Biochemist: The target is immunodominant antigen B from Staphylococcus felis, or possibly one domain of it, and the binder is a nanobody.

Target: MKKVSKIMLASSIVLSVSSTSTILTSQAYAQEFETPYYNYTGYTSYQSNFLLDEYFKNALASGNVNFNGIKVNQMYNHGNTNVKLYDQNFTHVHDKKASSVEFPVQSNTISLTQIKEIYGNDYNYQPPLTQEKREETQGLYGYKIGKGNIVFYVSNGYVQSVTIS

Starting nanobody: QVQLVESGGGLVQAGGSLRLSCAASGFTGPLGFSYWYRQAPGKEREWVAAIYQHDGTTEYADSVKGRFTISRDNAKNTVYLQMNSLKPEDTAVYYCYVFFSEQYWGQGTQVTVSA

Here is the predicted structure of the unmutated complex.
């Protein structure tokens, strides 16, 4: 499978700098991007469309997602501090790495249907305890995507929050 | 691999208390959504209590509300069930359950409440 994000990012940078600096910078940048990765900056409660981005899903599968300067991967479980940056809650933070992140999503913006289109139908489902069991509109939808794990908390057909590890 | 190990079960007289612990071991992120279930002899497994990661909200089955308290210690990756004012009807095997990207069950711990 091609690593499309690597190729596109390297091309963009080469066009904006001097030939000598561009070549050296582009090669270092290209090597850094040989493995899919994704960097998100800002509040997730304002914009969460990155969740539907295939490049984000590929980076999650590779264990290479970053939120506001913190790399998130379940293997980073040696930290002893929980940290909130913007509207994201990070667990086991140490040296800009965390084992997990949890964050809100603006209500009525990301539907369960859209999640299933991107992440598929091979999920584990946990119904809500205090609501009628309706797998089409509510509950917890957990996906194992390569090395990454993502759980969508859904109510009334829309994602309310996300946990990644 | 995540493993859930319950402890703290045993024999107790009616009116007594027990504290169950569920320790998560292995390579994992957060405890996600954590639950206690129980299964009495000859009955279906039933939900008892839940604690949700995203806001720390707790919920309880009506049969235990006011007597049981679920809590967690994220630093120790451990979920607790404090059981007070125990009744013979609370006799069961108690199971820890964690939902994240997958479903994880513990092996259970026996709680026996004598009259």
């Amino acid at each position: 499978m091609k690593k499309v994000s690597k190729i596109m990012l390297a091309s963009s940078i080469v066009l904006s700098v001097s030939s000598t600096s561009t070549i050296l910078t582009s090669q270092a940048y290209a090597q850094e991007f040989e493995t899919p990765y994704y960097n998100y900056t800002g509040y997730t409660s304002y914009q969460s469309n990155f969740l539907l981005d295939e490049y984000f899903k590929n980076a999650l599968a590779s264990g290479n997602v970053n939120f506001n300067g913190i790399k998130v991967n379940q293997m980073y479980n040696h930290g002893n501090t929980n940290v909130k940056l913007y509207d994201q809650n990070f667990t086991h933070v140490h040296d800009k790495k965390a084992s997990s992140v949890e964050f809100p999503v603006q209500s009525n913006t990301i539907s369960l249907t859209q999640i299933k289109e991107i992440y598929g139908n091979d999920y584990n489902y946990q119904p809500p305890l205090t609501q009628e069991k309706r797998e089409e509109t509510q509950g917890l939808y957990g996906y194992k995507i390569g090395k990454g794990n993502i759980v969508f908390y859904v109510s009334n057909g829309y994602v309310q929050s996300v946990t990644i590890s | 691999q995540v493993q859930l190990v319950e402890s703290g079960g045993g024999l107790v007289q009616a009116g007594g208390s027990l504290r169950l612990s569920c320790a998560a071991s292995g390579f994992t992120g957060p405890l996600g959504f954590s639950y206690w279930y129980r299964q009495a002899p000859g009955k279906e497994r039933e939900w008892v209590a839940a604690i949700y990661q995203h806001d720390g909200t707790t919920e309880y089955a009506d049969s235990v509300k006011g007597r049981f308290t679920i809590s967690r210690d994220n630093a120790k990756n451990t979920v607790y069930l404090q059981m007070n004012s125990l009744k013979p009807e609370d006799t069961a095997v108690y199971y820890c359950y964690v939902f994240f990207s997958e479903q994880y069950w513990g092996q259970g711990t026996q709680v026996t409440v004598s009259a």

Where is the site?

Structural biologist: Mostly on the target's strands, where nonpolar Leu140 and Val151 lie among polar residues such as Asn124, Gln126 and Thr163, with Leu129 on a nearby loop. The structures are predicted, and every binding outcome is computed from them, not measured. Numbering runs sequentially along each chain, without an antibody scheme.

Biochemist: What happens with aspartate in place of Glu59 in the binder's CDR2 and asparagine in place of Phe99 in CDR3?

Structural biologist: Predicted binding is far weaker. Glu59 only grazes target Leu129, but Phe99 lies against target Asn124, Tyr125, Gln126, Leu140 and Gly142. Losing that ring is the likelier cause, though the variant cannot be placed reliably on the target. The starting design remains the incumbent, our best so far.

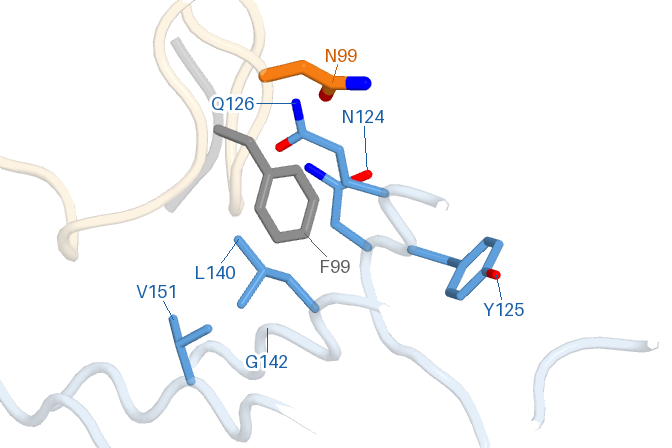
Asparagine in place of Phe99 near target Asn124, Gln126 and Leu140, with the old side chain gray, the new one orange and target residues blue. Here and below, any dashes link polar atoms that lie close in one sampled model; some don't hold up in repeat predictions, and the text doesn't count them.

Biochemist: And threonine in place of Tyr35 in CDR1, valine in place of Phe99 and aspartate in place of Ser101 in CDR3?

Structural biologist: This ranks far worse and is dropped. Originally Tyr35 meets target Gln126 and Leu129, while Ser101 hydrogen-bonds to target Asn149 and, through the backbone, Asn124. No dependable docking emerges for the variant. Valine may be too small to replace the Phe99 ring, but any of the edits could contribute.

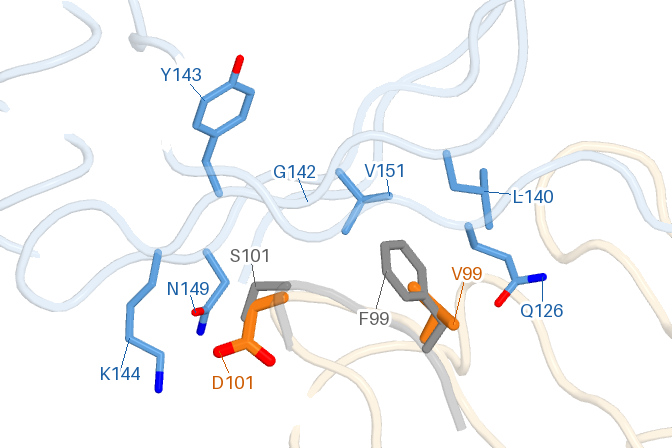
Aspartate in place of Ser101 and valine in place of Phe99, near target Leu140, Lys144 and Asn149.

Biochemist: What about leucine in place of Gly32 in CDR1 and phenylalanine in place of Tyr52 in CDR2?

Structural biologist: The pair is predicted to be helpful, and this variant becomes the incumbent. Glycine has no lasting contact, whereas leucine reaches target Thr163. Position 52 eases away from target Leu129, and binder Thr28 picks up target Asn77. Leucine's added nonpolar surface plausibly helps, although its effect is not isolated.

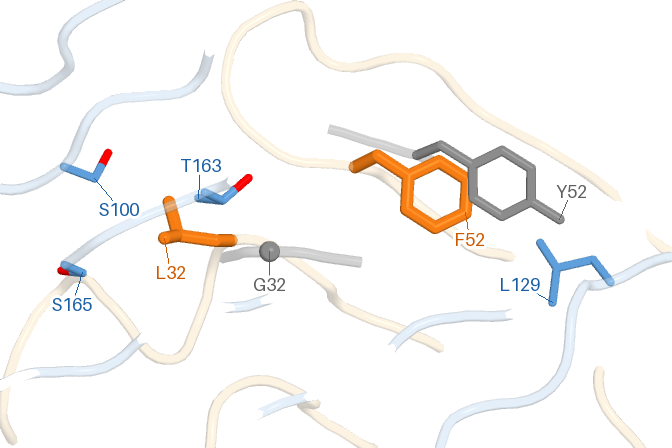
Leucine in place of Gly32 and phenylalanine in place of Tyr52, with target Leu129 and Thr163.

Biochemist: Lysine in place of Phe27 in CDR1, with tryptophan in place of Tyr97 and isoleucine in place of Phe100 in CDR3?

Structural biologist: Together they are predicted to be harmless, but no advance, so the incumbent stays. Lysine rests against target Gln74 and Met75, where phenylalanine only brushes Gln74. Tryptophan loses tyrosine's hydrogen bond to target Gln126, and isoleucine gives up target Asn149, Thr163 and Ser165, hardly reaching Val151. The binder shifts, and gains may offset losses.

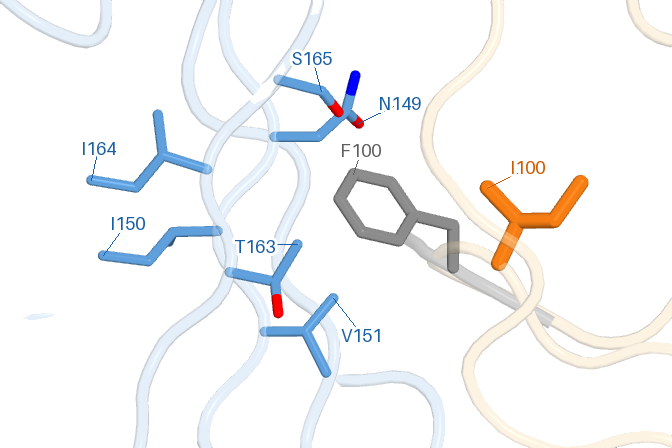
Isoleucine in place of Phe100, near target Asn149, Val151, Thr163 and Ser165.

Biochemist: How about phenylalanine in place of Tyr35 and glycine in place of Ser101?

Structural biologist: The variant is predicted to bind worse and is set aside. Phe35 keeps tyrosine's partners. Gly101 retains the backbone bond to target Asn124 but loses serine's hydrogen bond to Asn149 and its packing there and on Tyr143 and Lys144. Binder Phe100 also leaves target Val151 and Thr163. Flexible glycine may loosen CDR3.

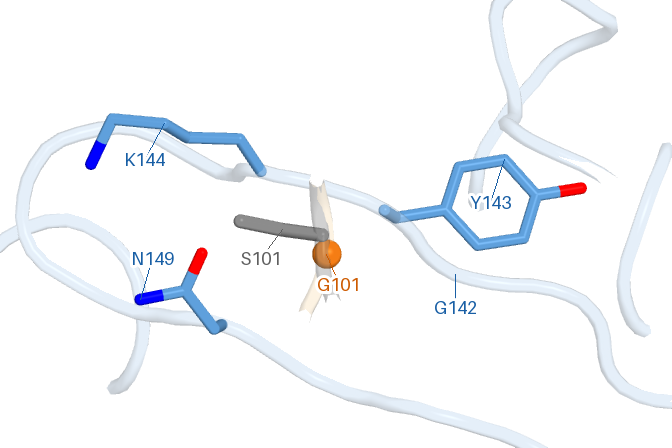
Glycine in place of Ser101, beside target Tyr143, Lys144 and Asn149.

Biochemist: And methionine in place of Tyr35 with valine in place of Glu59?

Structural biologist: Predicted binding is stronger, and both edits join the incumbent. Methionine keeps target Leu129 but releases Gln126, and valine skims Leu129 where glutamate has no steady partner. The binder resettles, bringing its Leu32 onto target Val151, Phe33 onto target Gln126 and Phe52 onto target Pro128, though Phe33 leaves target Leu140 and Val151. A pliable methionine may allow better seating than a rigid ring.

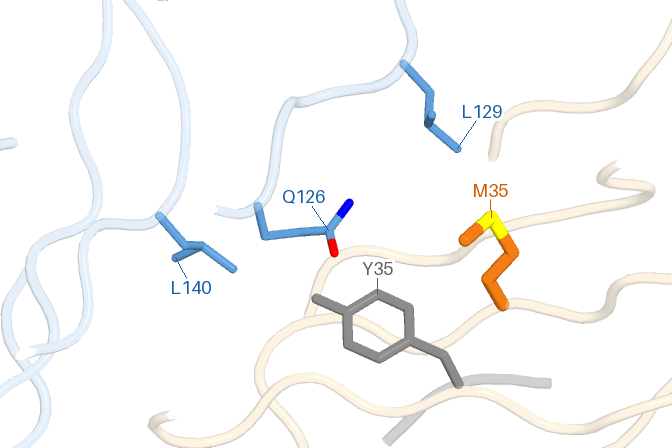
Methionine in place of Tyr35, with target Gln126, Leu129 and Leu140.

Biochemist: What comes of tyrosine in place of Leu32 and glutamate in place of Gln53 in CDR2?

Structural biologist: They are predicted to be very harmful, and neither is kept. Tyrosine holds leucine's partners, target Val151 and Thr163, and adds Leu140, so its contacts do not explain the fall. Gln53 lightly touches target Glu102, while glutamate has no stable contact. Repulsion between the acids is one possibility, and tyrosine's bulk another.

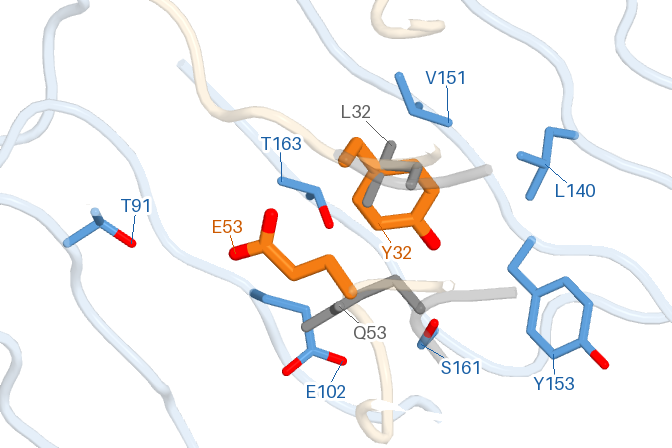
Tyrosine in place of Leu32 and glutamate in place of Gln53, near target Glu102, Leu140, Val151 and Thr163.

Biochemist: Proline in place of His54 in CDR2, and tyrosine in place of Phe100?

Structural biologist: That ranks worse, leaving the incumbent unchanged. Tyrosine keeps target Ser165, adds a hydrogen bond to it and reaches Thr163. Proline stays against target Tyr153 but loses histidine's hydrogen bond there. That loss, or proline's restricted backbone, may outweigh the new contacts.

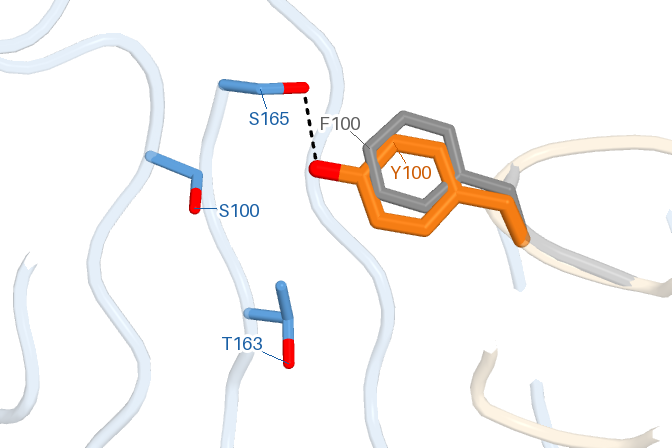
Tyrosine in place of Phe100, beside target Ser100, Thr163 and Ser165.

Biochemist: What about asparagine in place of Thr28 in CDR1 and serine in place of Tyr97?

Structural biologist: Predicted binding is weaker, so both are discarded. In the incumbent, Thr28 meets target Gln74 and hydrogen-bonds to Ser165 and, through the backbone, Ser99. Asparagine keeps the Ser99 bond and adds a backbone bond to target Ser100, but loses the other partners. Serine appears too short to preserve Tyr97's packing and hydrogen bond with target Gln126. Either loss could matter.

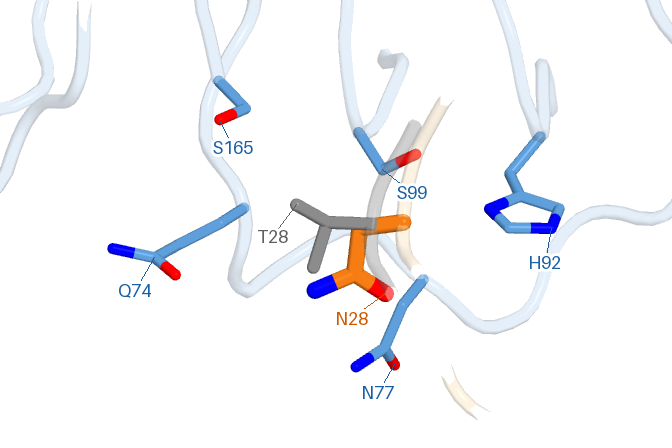
Asparagine in place of Thr28, near target Gln74, Ser99 and Ser165.

Biochemist: And tryptophan in place of Phe99 with methionine in place of Ser101?

Structural biologist: The variant ranks about level with the incumbent, which stays. Tryptophan covers much the same patch, trading target Tyr125 for Val151. Methionine keeps serine's contacts with target Asn124 and Asn149 and also reaches Val151, while some neighbouring CDR3 contacts disappear. Larger nonpolar side chains seem tolerated here.

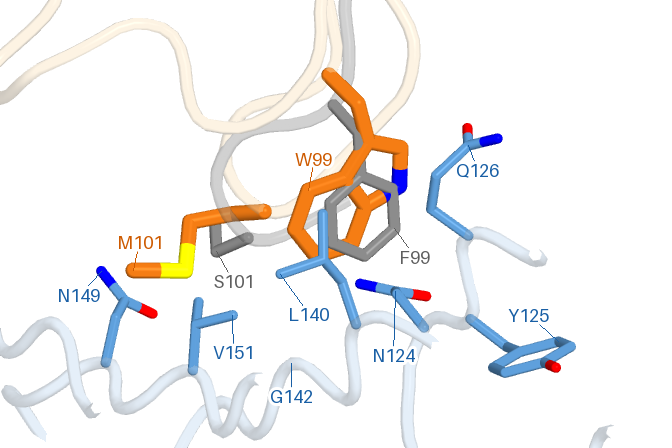
Tryptophan in place of Phe99 and methionine in place of Ser101, with target Asn124, Leu140, Asn149 and Val151.

Biochemist: Serine in place of Thr28 and alanine in place of Phe33 in CDR1, plus valine in place of Ser101?

Structural biologist: This variant is predicted to bind better and takes over as incumbent. Ser28 preserves threonine's contacts, and Ala33 largely gives up the ring's packing on target Gln126 and Leu129. Val101 keeps target Asn124 and Asn149 while adding Gly142, Lys144 and Val151. Binder Leu32 gains target Leu140, and Met35 gains target Gln126. Valine's compact nonpolar branch is an appealing explanation, but the credit belongs to the set.

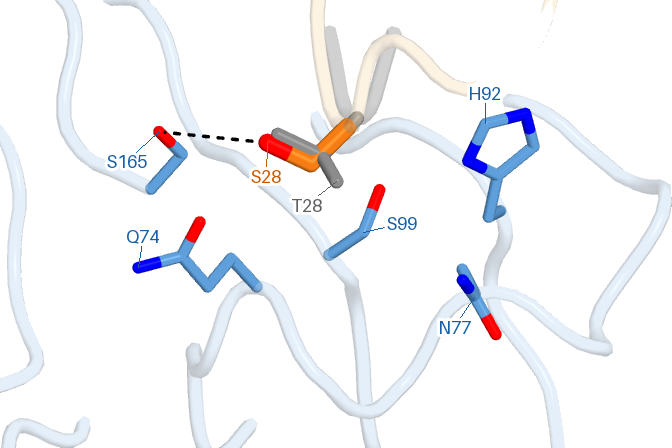
Serine in place of Thr28, near target Gln74, Ser99 and Ser165.

Biochemist: What happens with arginine in place of Phe27 and histidine in place of Leu32?

Structural biologist: The combination is predicted to be harmful and is not adopted. Phe27 just grazes target His92, whereas arginine packs there and hydrogen-bonds to target Asn80 and the backbone of Asn77 and Gly79. Meanwhile binder Ser28 loses target Gln74, Ser99 and Ser165. Histidine keeps leucine's partners. Arginine may pull CDR1 aside, or polar histidine may suit that patch poorly.

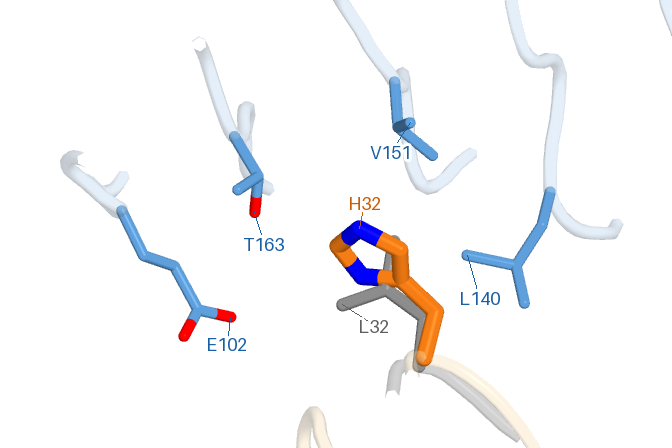
Histidine in place of Leu32, beside target Leu140, Val151 and Thr163.

Biochemist: And leucine in place of Phe27 with isoleucine in place of Leu32?

Structural biologist: It ranks worse, and the incumbent holds. Position 27 still brushes target His92, and position 32 still meets target Leu140, Val151 and Thr163. Binder Phe52 trades target Pro128 for Leu140. These contacts offer no clear explanation, though isoleucine's branching nearer the backbone could matter.

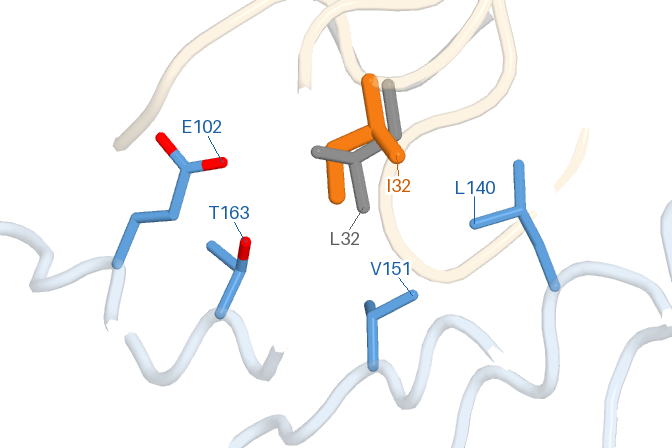
Isoleucine in place of Leu32, beside target Leu140, Val151 and Thr163.

Biochemist: Isoleucine in place of Phe27, with glycine in place of Ala50 in CDR2?

Structural biologist: Predicted binding is about the same, so neither is carried forward. Before and after, position 27 only skims target His92 and position 50 target Leu129. Some contacts rearrange elsewhere, but such marginal positions probably contribute little directly.

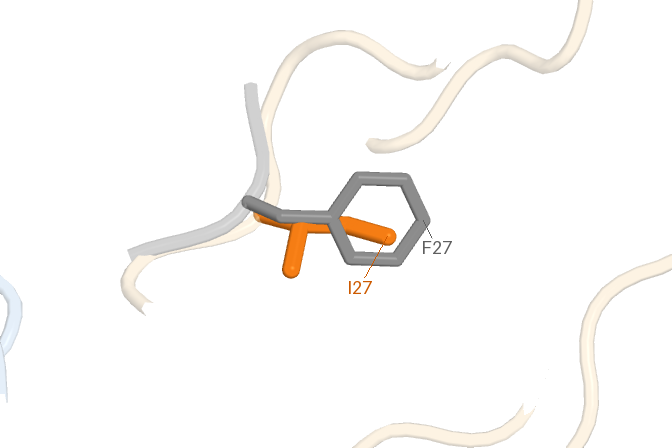
Isoleucine in place of Phe27, with no target residue near enough to draw.

Biochemist: Within CDR3, what about glutamate in place of Phe100, isoleucine in place of Val101 and tyrosine in place of Glu102?

Structural biologist: The variant is predicted to bind worse and is dropped. Position 100 has little contact either way. Isoleucine keeps target Asn124 and Asn149 but loses Gly142, Lys144 and Val151. Tyrosine stays on target Asn124 but, being uncharged, cannot replace binder Glu102's salt bridge to target Lys144. Both packing and charge pairing may be at fault.

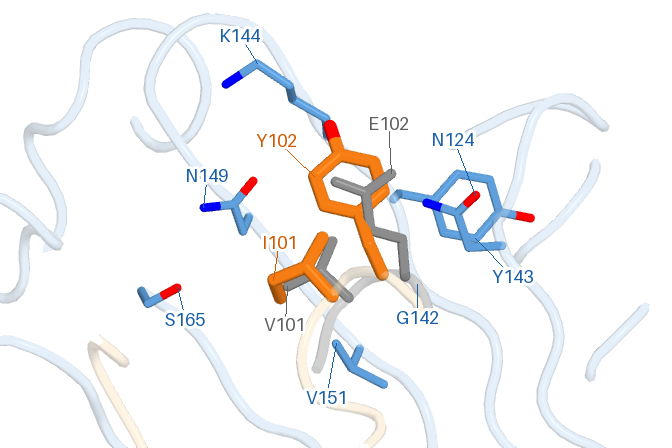
Isoleucine in place of Val101 and tyrosine in place of binder Glu102, near target Asn124, Lys144 and Asn149.

Biochemist: And tyrosine in place of Met35, serine in place of Gln53 and proline in place of His54?

Structural biologist: Predicted binding is weaker, so the incumbent stands. Tyrosine keeps target Leu129 and exchanges packing on Gln126 for a hydrogen bond. Serine loses Gln53's hydrogen bond to target Glu102, and proline again loses the one to target Tyr153. Both proline variants rank worse, which casts suspicion on that edit without isolating it.

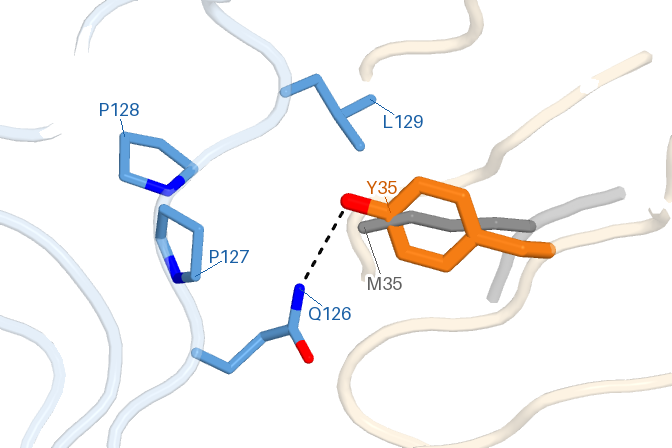
Tyrosine in place of Met35, with target Gln126, Pro128 and Leu129.

Biochemist: Which design is best overall?

Structural biologist: The incumbent carrying Ser28, Leu32, Ala33, Met35, Phe52, Val59 and Val101. It ranks far better than the start, and its interface is predicted with confidence.

Final nanobody: QVQLVESGGGLVQAGGSLRLSCAASGFSGPLLASMWYRQAPGKEREWVAAIFQHDGTTVYADSVKGRFTISRDNAKNTVYLQMNSLKPEDTAVYYCYVFFVEQYWGQGTQVTVSA

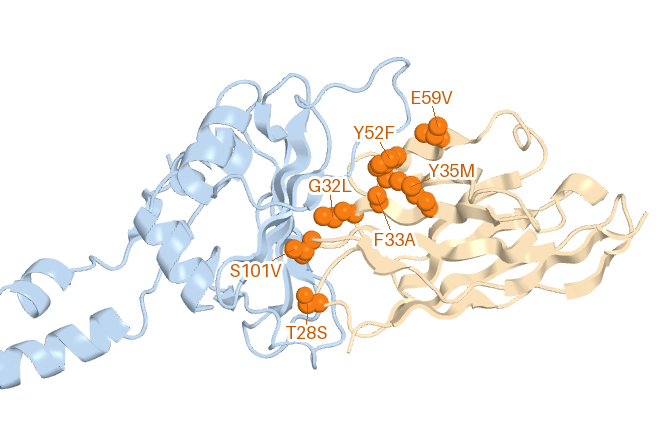
The whole final complex, with the target pale blue, the binder pale orange and side chains that differ from the start as orange spheres.

Biochemist: So what does this target want from a binder?

Structural biologist: The edits come in groups, so individual preferences are inferences. In CDR3, the predictions favor an aromatic ring at 99 over target Gln126 and Leu140, compact valine at 101 against target Gly142 and Val151, and glutamate at 102 paired with target Lys144. Tyr97 hydrogen-bonds to target Gln126, though a variant with tryptophan there holds level.

In CDR1, they favor a small hydroxyl side chain at 28 for target Ser165, and leucine at 32 on target Leu140, Val151 and Thr163. Binder Met35, Phe52 and framework Trp47 give target Leu129 nonpolar surroundings, while polar Gln53 and His54 hydrogen-bond to target Glu102 and Tyr153 respectively.

The predictions disfavor variants with small side chains at 97 or 99, glycine or aspartate at 101, glutamate at 53, proline at 54, or tyrosine, histidine or even isoleucine in place of Leu32. They seem to favor added contact chiefly when the main anchors stay seated.